Client: My target is a putative bacterial Fis-like DNA-binding protein: MTQNNLDSLNETKISLRENVAEVMRHYFASLKGEEPCNVYDFFLDEIEEPLLTVVMKYTRNNQSEAARILGVSRGTLRTMLKKFDML

My starting nanobody is: QVQLVESGGALVQPGGSLRLSCAASGFTVGSARLRWYRQAPGKEREWVAGMKPYTPSASYEDSVKGRFTISRDDARNTVYLQMNSLKPEDTAVYYCNVSYRGSYWGQGTQVTVSS

A model of the two together, with the target as the first chain:
């Protein structure tokens, strides 16, 4: 069983999908009698923020380059960054 | 269980002010990611303002920056949106959203800005 970290830059041994599934199982097991609610939106937020954090670091905060790498418009990127208080 | 109840929406003239409230239960507002969204008729819902957990810092969509202020009151467990210098284009249903081990929405409160 694998930690939630990737073992290498190429991710050759542990798939992203397996890591997501393990995180999701842990999340559901950790609920304290609460009903899950809008889990899709919740986990998208949890994924988007670290993704943006890593990409912005990689580009040394170059928004145009980050938008290009992410495959989104610069306007869309700025809205995402503001939403996570990263501007 | 997380519950959110918005209030404060009203009909107001351009240039006026309103304060929206979102009363929360089932979690502490200081520990959650807090956001306001709005949806105008025939348009997609759009993000308006947000606060991260455990910090007083806030972020805003460009069209409302300087006019709107998001805040929270930990003692009342309530999130606020102070809206000043209201314009007709601010007319929308305003929604409180909380991200805390899930994503939770209030029912919305109508804000109408017209002569």

How does it sit?

Consultant: Every structure and outcome here is computed, not measured. Numbering runs sequentially along each chain. The binder's R33 and K52 form salt bridges with target E49, and R35 with target D45. CDR2 and framework residues W47 and D62 meet the target's K82 to D85 stretch, while CDR3 reaches target Y27, S30, C37, N38 and F42.

Client: What about R101F/G102I in CDR3? R101 hydrogen-bonds to target Y27 and S30, and G102 grazes Y27, C37 and F42.

Consultant: The pair is predicted to be severely damaging. No reliable pose emerges, and either lost polar bonds or added bulk could be responsible.

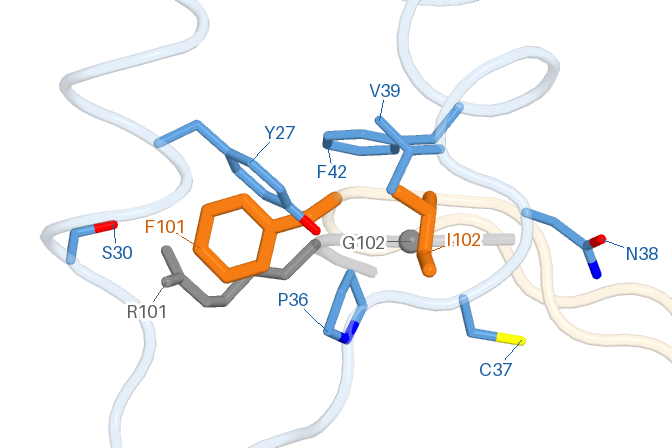
R101F/G102I laid onto the earlier pose near target Y27, S30 and F42, with old side chains gray, new ones orange and target residues blue. Throughout, dashed lines are the polar contacts of just the one model drawn; the text follows the consensus of the predictions, so the two can differ.

Client: And S31D/S57R? S31 in CDR1 has no stable contact, while S57 in CDR2 hydrogen-bonds to target D85.

Consultant: Predicted binding is improved, making this the best design so far. R57 forms a salt bridge with D85, R33 adds one with target D45, and D31 stays uninvolved. Charge pairing probably helps, though the swaps come together.

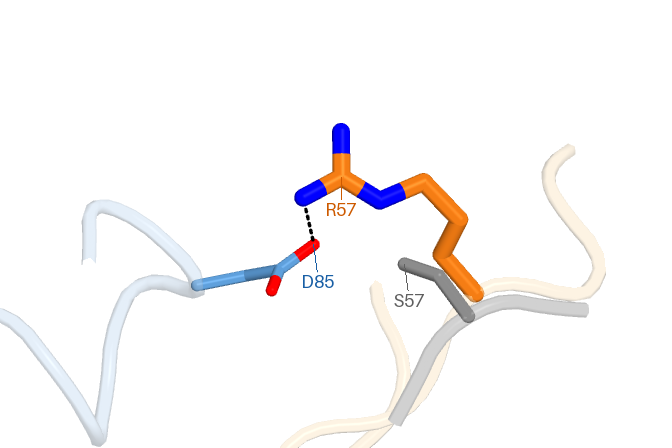
S57R beside target D85.

Client: How does S99E/S103T fare in CDR3? S99 brushes target F42 and D45, and S103's backbone bonds to target C37 and N38.

Consultant: Predicted affinity is far lower, with no dependable pose. Glutamate may repel D45, or branched threonine may disturb the backbone pairing.

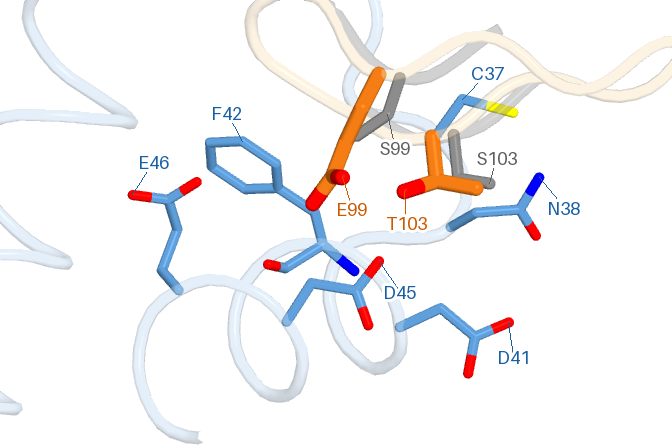
S99E/S103T near target C37, N38, F42 and D45.

Client: What of R33K/R35I? R33 in CDR1 pairs with target D45 and E49 and rests on F84; R35 pairs with D45 and lies against K83.

Consultant: This mutant scores below the best design so far. K33 pairs with target E46 instead, and I35 holds nothing. Leaving D45 without its partners plausibly hurts.

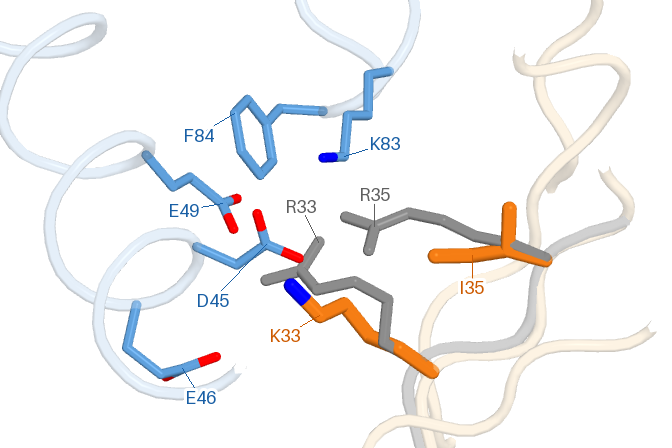
R33K/R35I near target D45, E46 and E49.

Client: And R101Y alone? Besides its bonds to target Y27 and S30, R101 now has a salt bridge with E34.

Consultant: That is predicted to diminish binding sharply, leaving no credible pose. Tyrosine can hydrogen-bond, but apparently cannot replace arginine's charge and flexible reach.

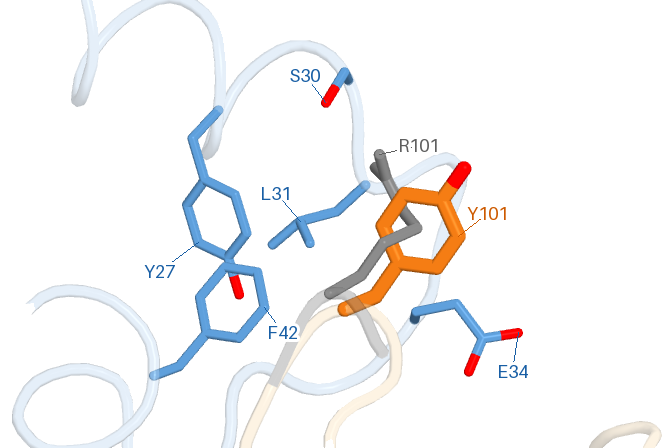
R101Y near target Y27, S30 and E34.

Client: What about G30N/Y54G, in CDR1 and CDR2? Neither binder residue touches the target consistently.

Consultant: It is predicted to be advantageous and becomes the best design so far. Neither new residue makes steady contact, so the interface doesn't explain the gain.

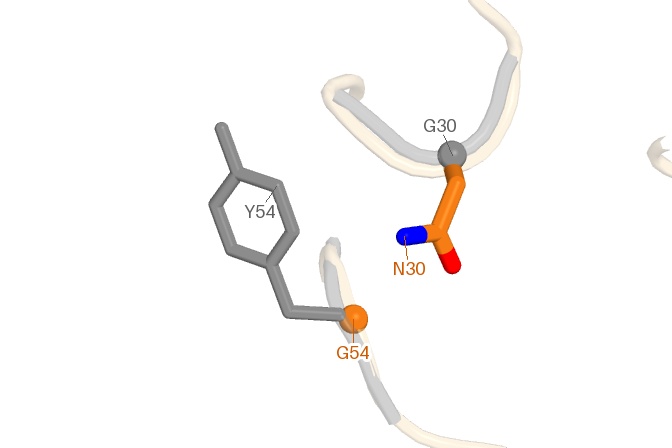
G30N/Y54G, with no target residue close enough to draw.

Client: How about R33M/K52Y? Both binder residues pair with target E49 and lie against F84; K52 also bonds to F84's backbone and touches D85.

Consultant: Predicted binding is greatly reduced, and no convincing pose forms. E49 loses its positive partners, which uncharged side chains probably cannot make up for.

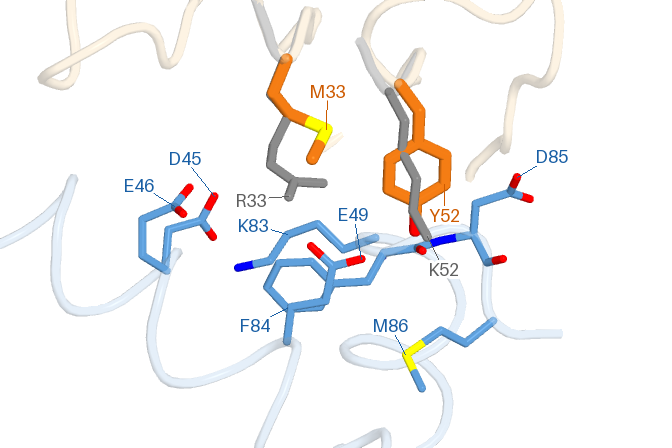
R33M/K52Y laid onto the earlier pose near target E49, F84 and D85.

Client: And R101F/S103L? R101 holds target Y27, S30 and E34, while S103's backbone holds C37 and N38.

Consultant: It scores far below the best design so far, without a trustworthy pose. Losing arginine could suffice, so leucine's effect is unknown.

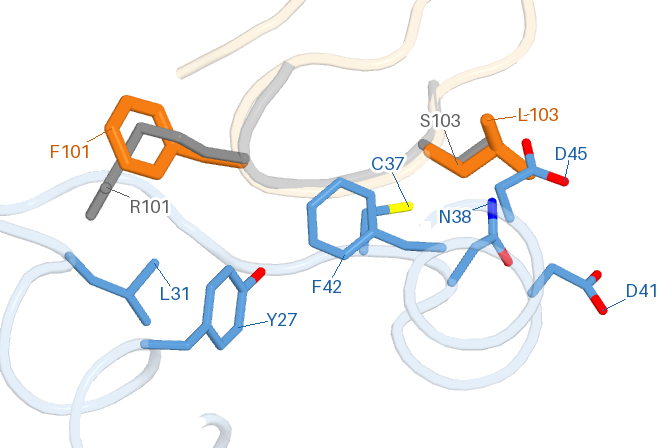
R101F/S103L near target Y27, C37 and N38.

Client: What does S59R do in CDR2? S59 bonds to the backbone of target K82 and sits against D85.

Consultant: Predicted affinity is lower. Arginine gains a salt bridge with D85 and a bond to target L87's backbone, but loses the bond to K82. Perhaps small serine fits better, especially as R57 already pairs with D85.

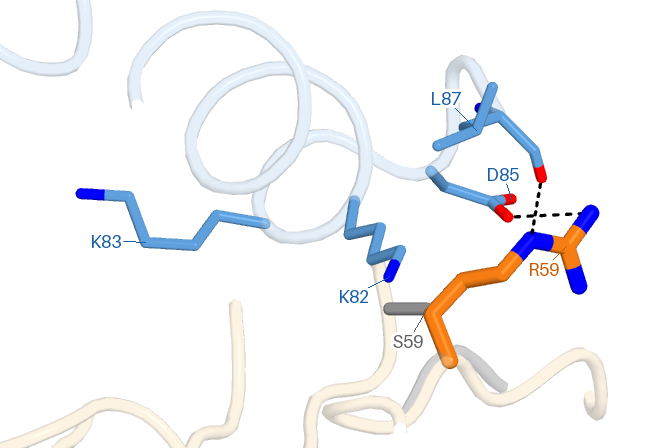
S59R near target K82, D85 and L87.

Client: And the reversion R57S? R57 has that salt bridge with target D85.

Consultant: Reverting is predicted to be damaging. Serine makes only a hydrogen bond to D85, suggesting that the charge contributes.

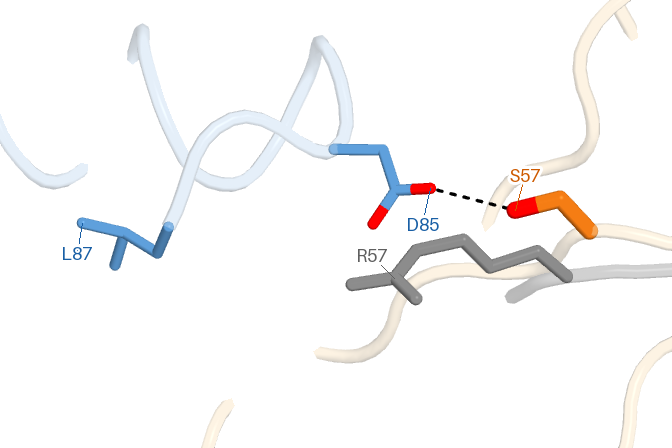
R57S near target D85 and L87.

Client: What about S99F/R101L? S99 skims target F42 and D45; R101 engages Y27, S30 and E34.

Consultant: Predicted binding is much reduced. F99 settles against F42 and D45, but L101 keeps only the backbone bond to Y27. Elsewhere, K52 leaves target D85 and R35 nears the like-charged target K83. The lost arginine may outweigh any packing gain.

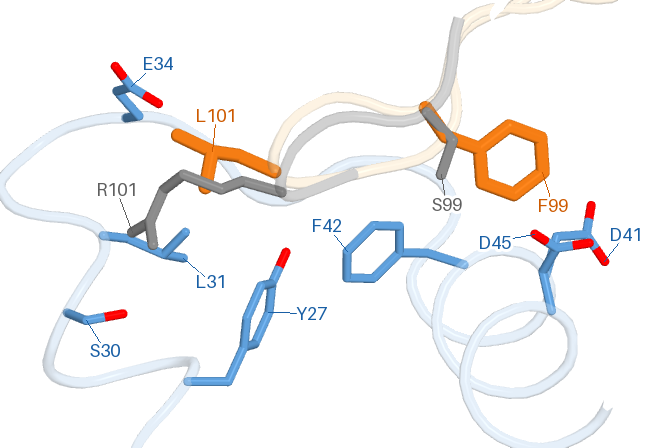
S99F/R101L near target Y27, E34, F42 and D45.

Client: And R35T/Y104A? R35 meets target D45 and K83, and Y104 in CDR3 leans on target C37.

Consultant: This is predicted to diminish binding heavily. T35 loses contact, A104 merely brushes target N38, and R101 loses its bridge to target E34. Both replacements seem too short to reach the old partners.

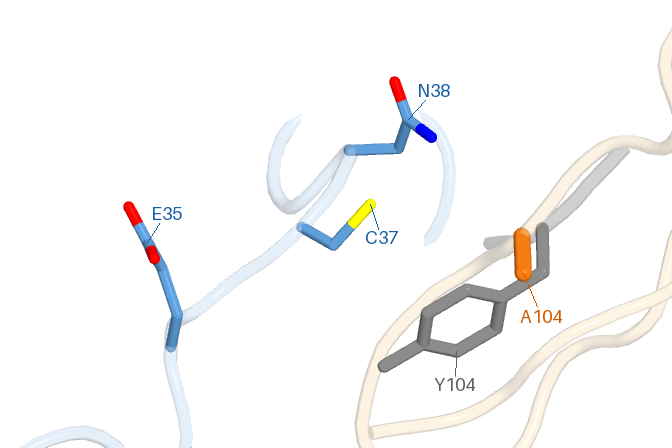
Y104A near target E35, C37 and N38.

Client: How does Y100E/R101N do? Y100 in CDR3 grazes target F42, and R101 holds Y27, S30 and E34.

Consultant: It scores below the best design so far. E100 still grazes F42, while N101 retains only the Y27 bond. Asparagine probably lacks the length and charge needed, though extra acid near this acidic surface may also hurt.

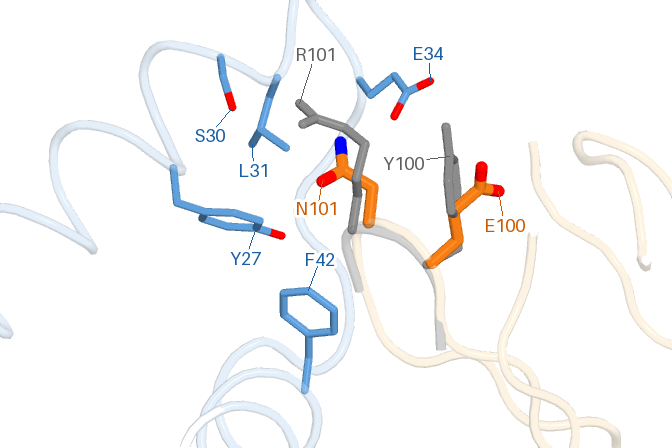
Y100E/R101N near target Y27, S30, E34 and F42.

Client: What about S99M? S99 has only glancing contact with target F42 and D45.

Consultant: It is predicted to boost binding and carries forward as the best design so far. Methionine nestles against target D41, F42 and D45, and S103 gains a hydrogen bond to D41. Filling that space with a flexible, uncharged chain seems to outweigh R33 leaving target F84 and R35 nearing K83.

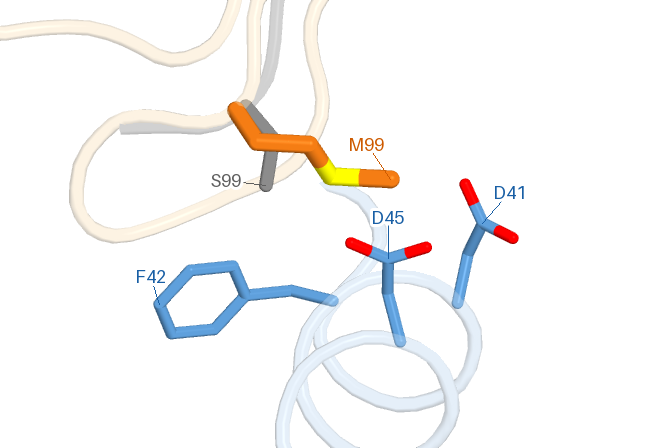
S99M against target D41, F42 and D45.

Client: And G102Y? That glycine lightly touches target Y27, C37 and F42.

Consultant: Predicted affinity is lower. Tyrosine contacts target Y27, L31, P36 and C37 and bonds to E34; W105 also bonds to target D41, and R33 regains F84. However, R101 loses a bond to target S30, and S103 its backbone pairing with C37. The ring probably displaces the loop.

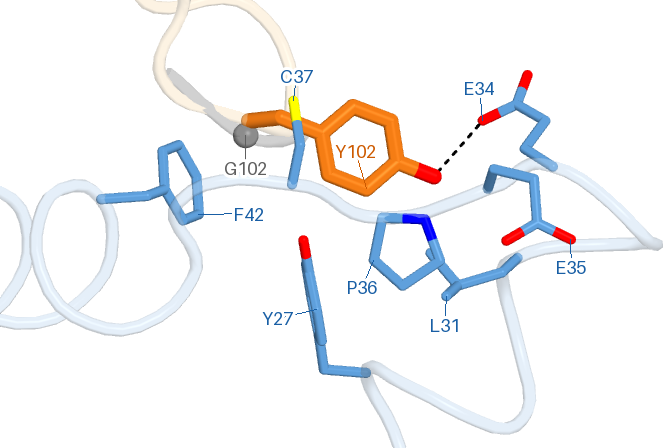
G102Y among target Y27, L31, E34, P36 and C37.

Client: What of N30R/R57S? The binder's N30 has no lasting contact, and R57 pairs with target D85.

Consultant: The pair is predicted to be tolerated, with binding about unchanged, so the best design so far stays. S57 hydrogen-bonds to D85, and R30 finds no steady partner. R57S alone was unfavorable, and the contacts don't explain the difference.

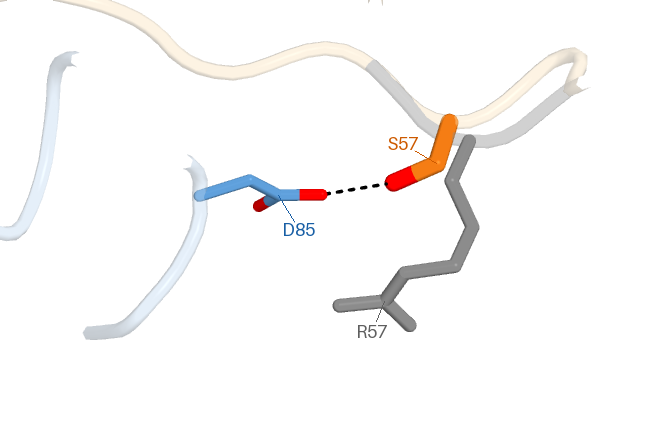
R57S beside target D85.

Client: And R57K/R101F? R57 pairs with target D85, and R101 with Y27, S30 and E34.

Consultant: Predicted binding is drastically reduced. K57 preserves the salt bridge, whereas F101 only skims target Y27 and L31, making position 101 the likelier cause.

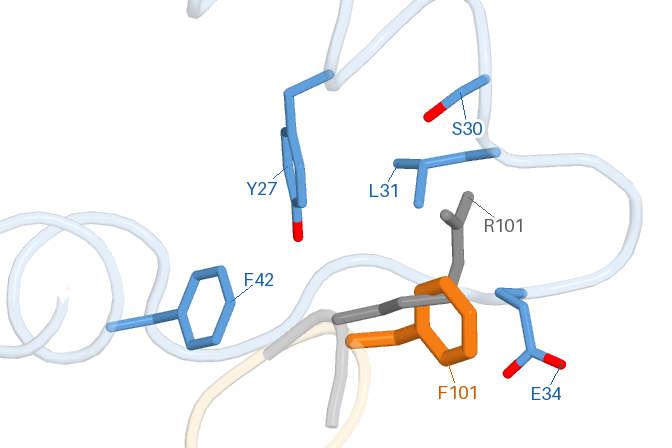
R101F near target Y27, S30, L31 and E34.

Client: How about R33N/R35S? R33 bridges target D45 and E49, while R35 bridges D45 and lies against the like-charged K83.

Consultant: Predicted affinity is lower. Neither replacement keeps steady contact, although binder Y37 gains a bond to K83. Short neutral side chains apparently cannot serve this acidic patch.

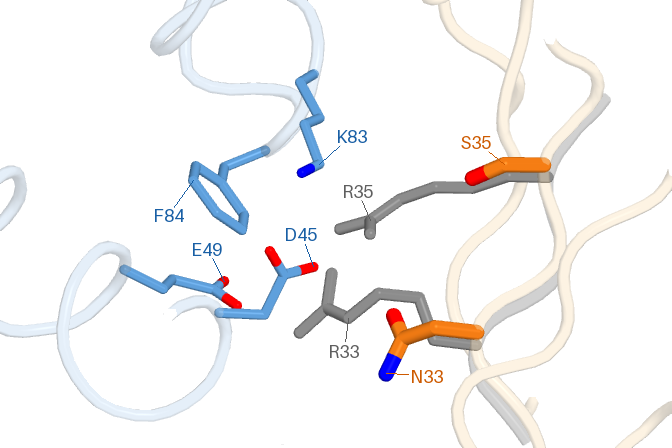
R33N/R35S near target D45, E49 and K83.

Client: Which design is best overall?

Consultant: The one combining G30N/S31D/Y54G/S57R/S99M. Its predicted binding is far better than the start's, with moderate confidence in the modelled interface. Its sequence is: QVQLVESGGALVQPGGSLRLSCAASGFTVNDARLRWYRQAPGKEREWVAGMKPGTPRASYEDSVKGRFTISRDDARNTVYLQMNSLKPEDTAVYYCNVMYRGSYWGQGTQVTVSS

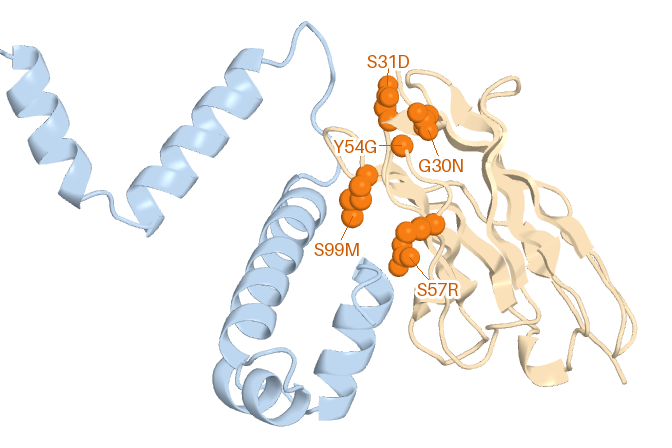
The final complex, target pale blue and binder pale orange, with side chains that differ from the start as orange spheres.

Client: So what does this target want?

Consultant: The predictions favor long, positive binder side chains facing its acids: R33, R35 and K52 at target D45 and E49, R101 at E34 and S30, and, less decisively, R57 at D85. They favor methionine at 99 against target F42, serine at 59 beside K82's backbone, and glycine at 102, which seems to let S103 pair with target C37. Binder W47, D62 and Y104 add contacts but are never tested alone.

Avoid replacing R101, stripping the positive charges facing D45 and E49, or adding bulk at 59 or 102. Extra contacts can lower predicted affinity when they come at the cost of existing hydrogen bonds.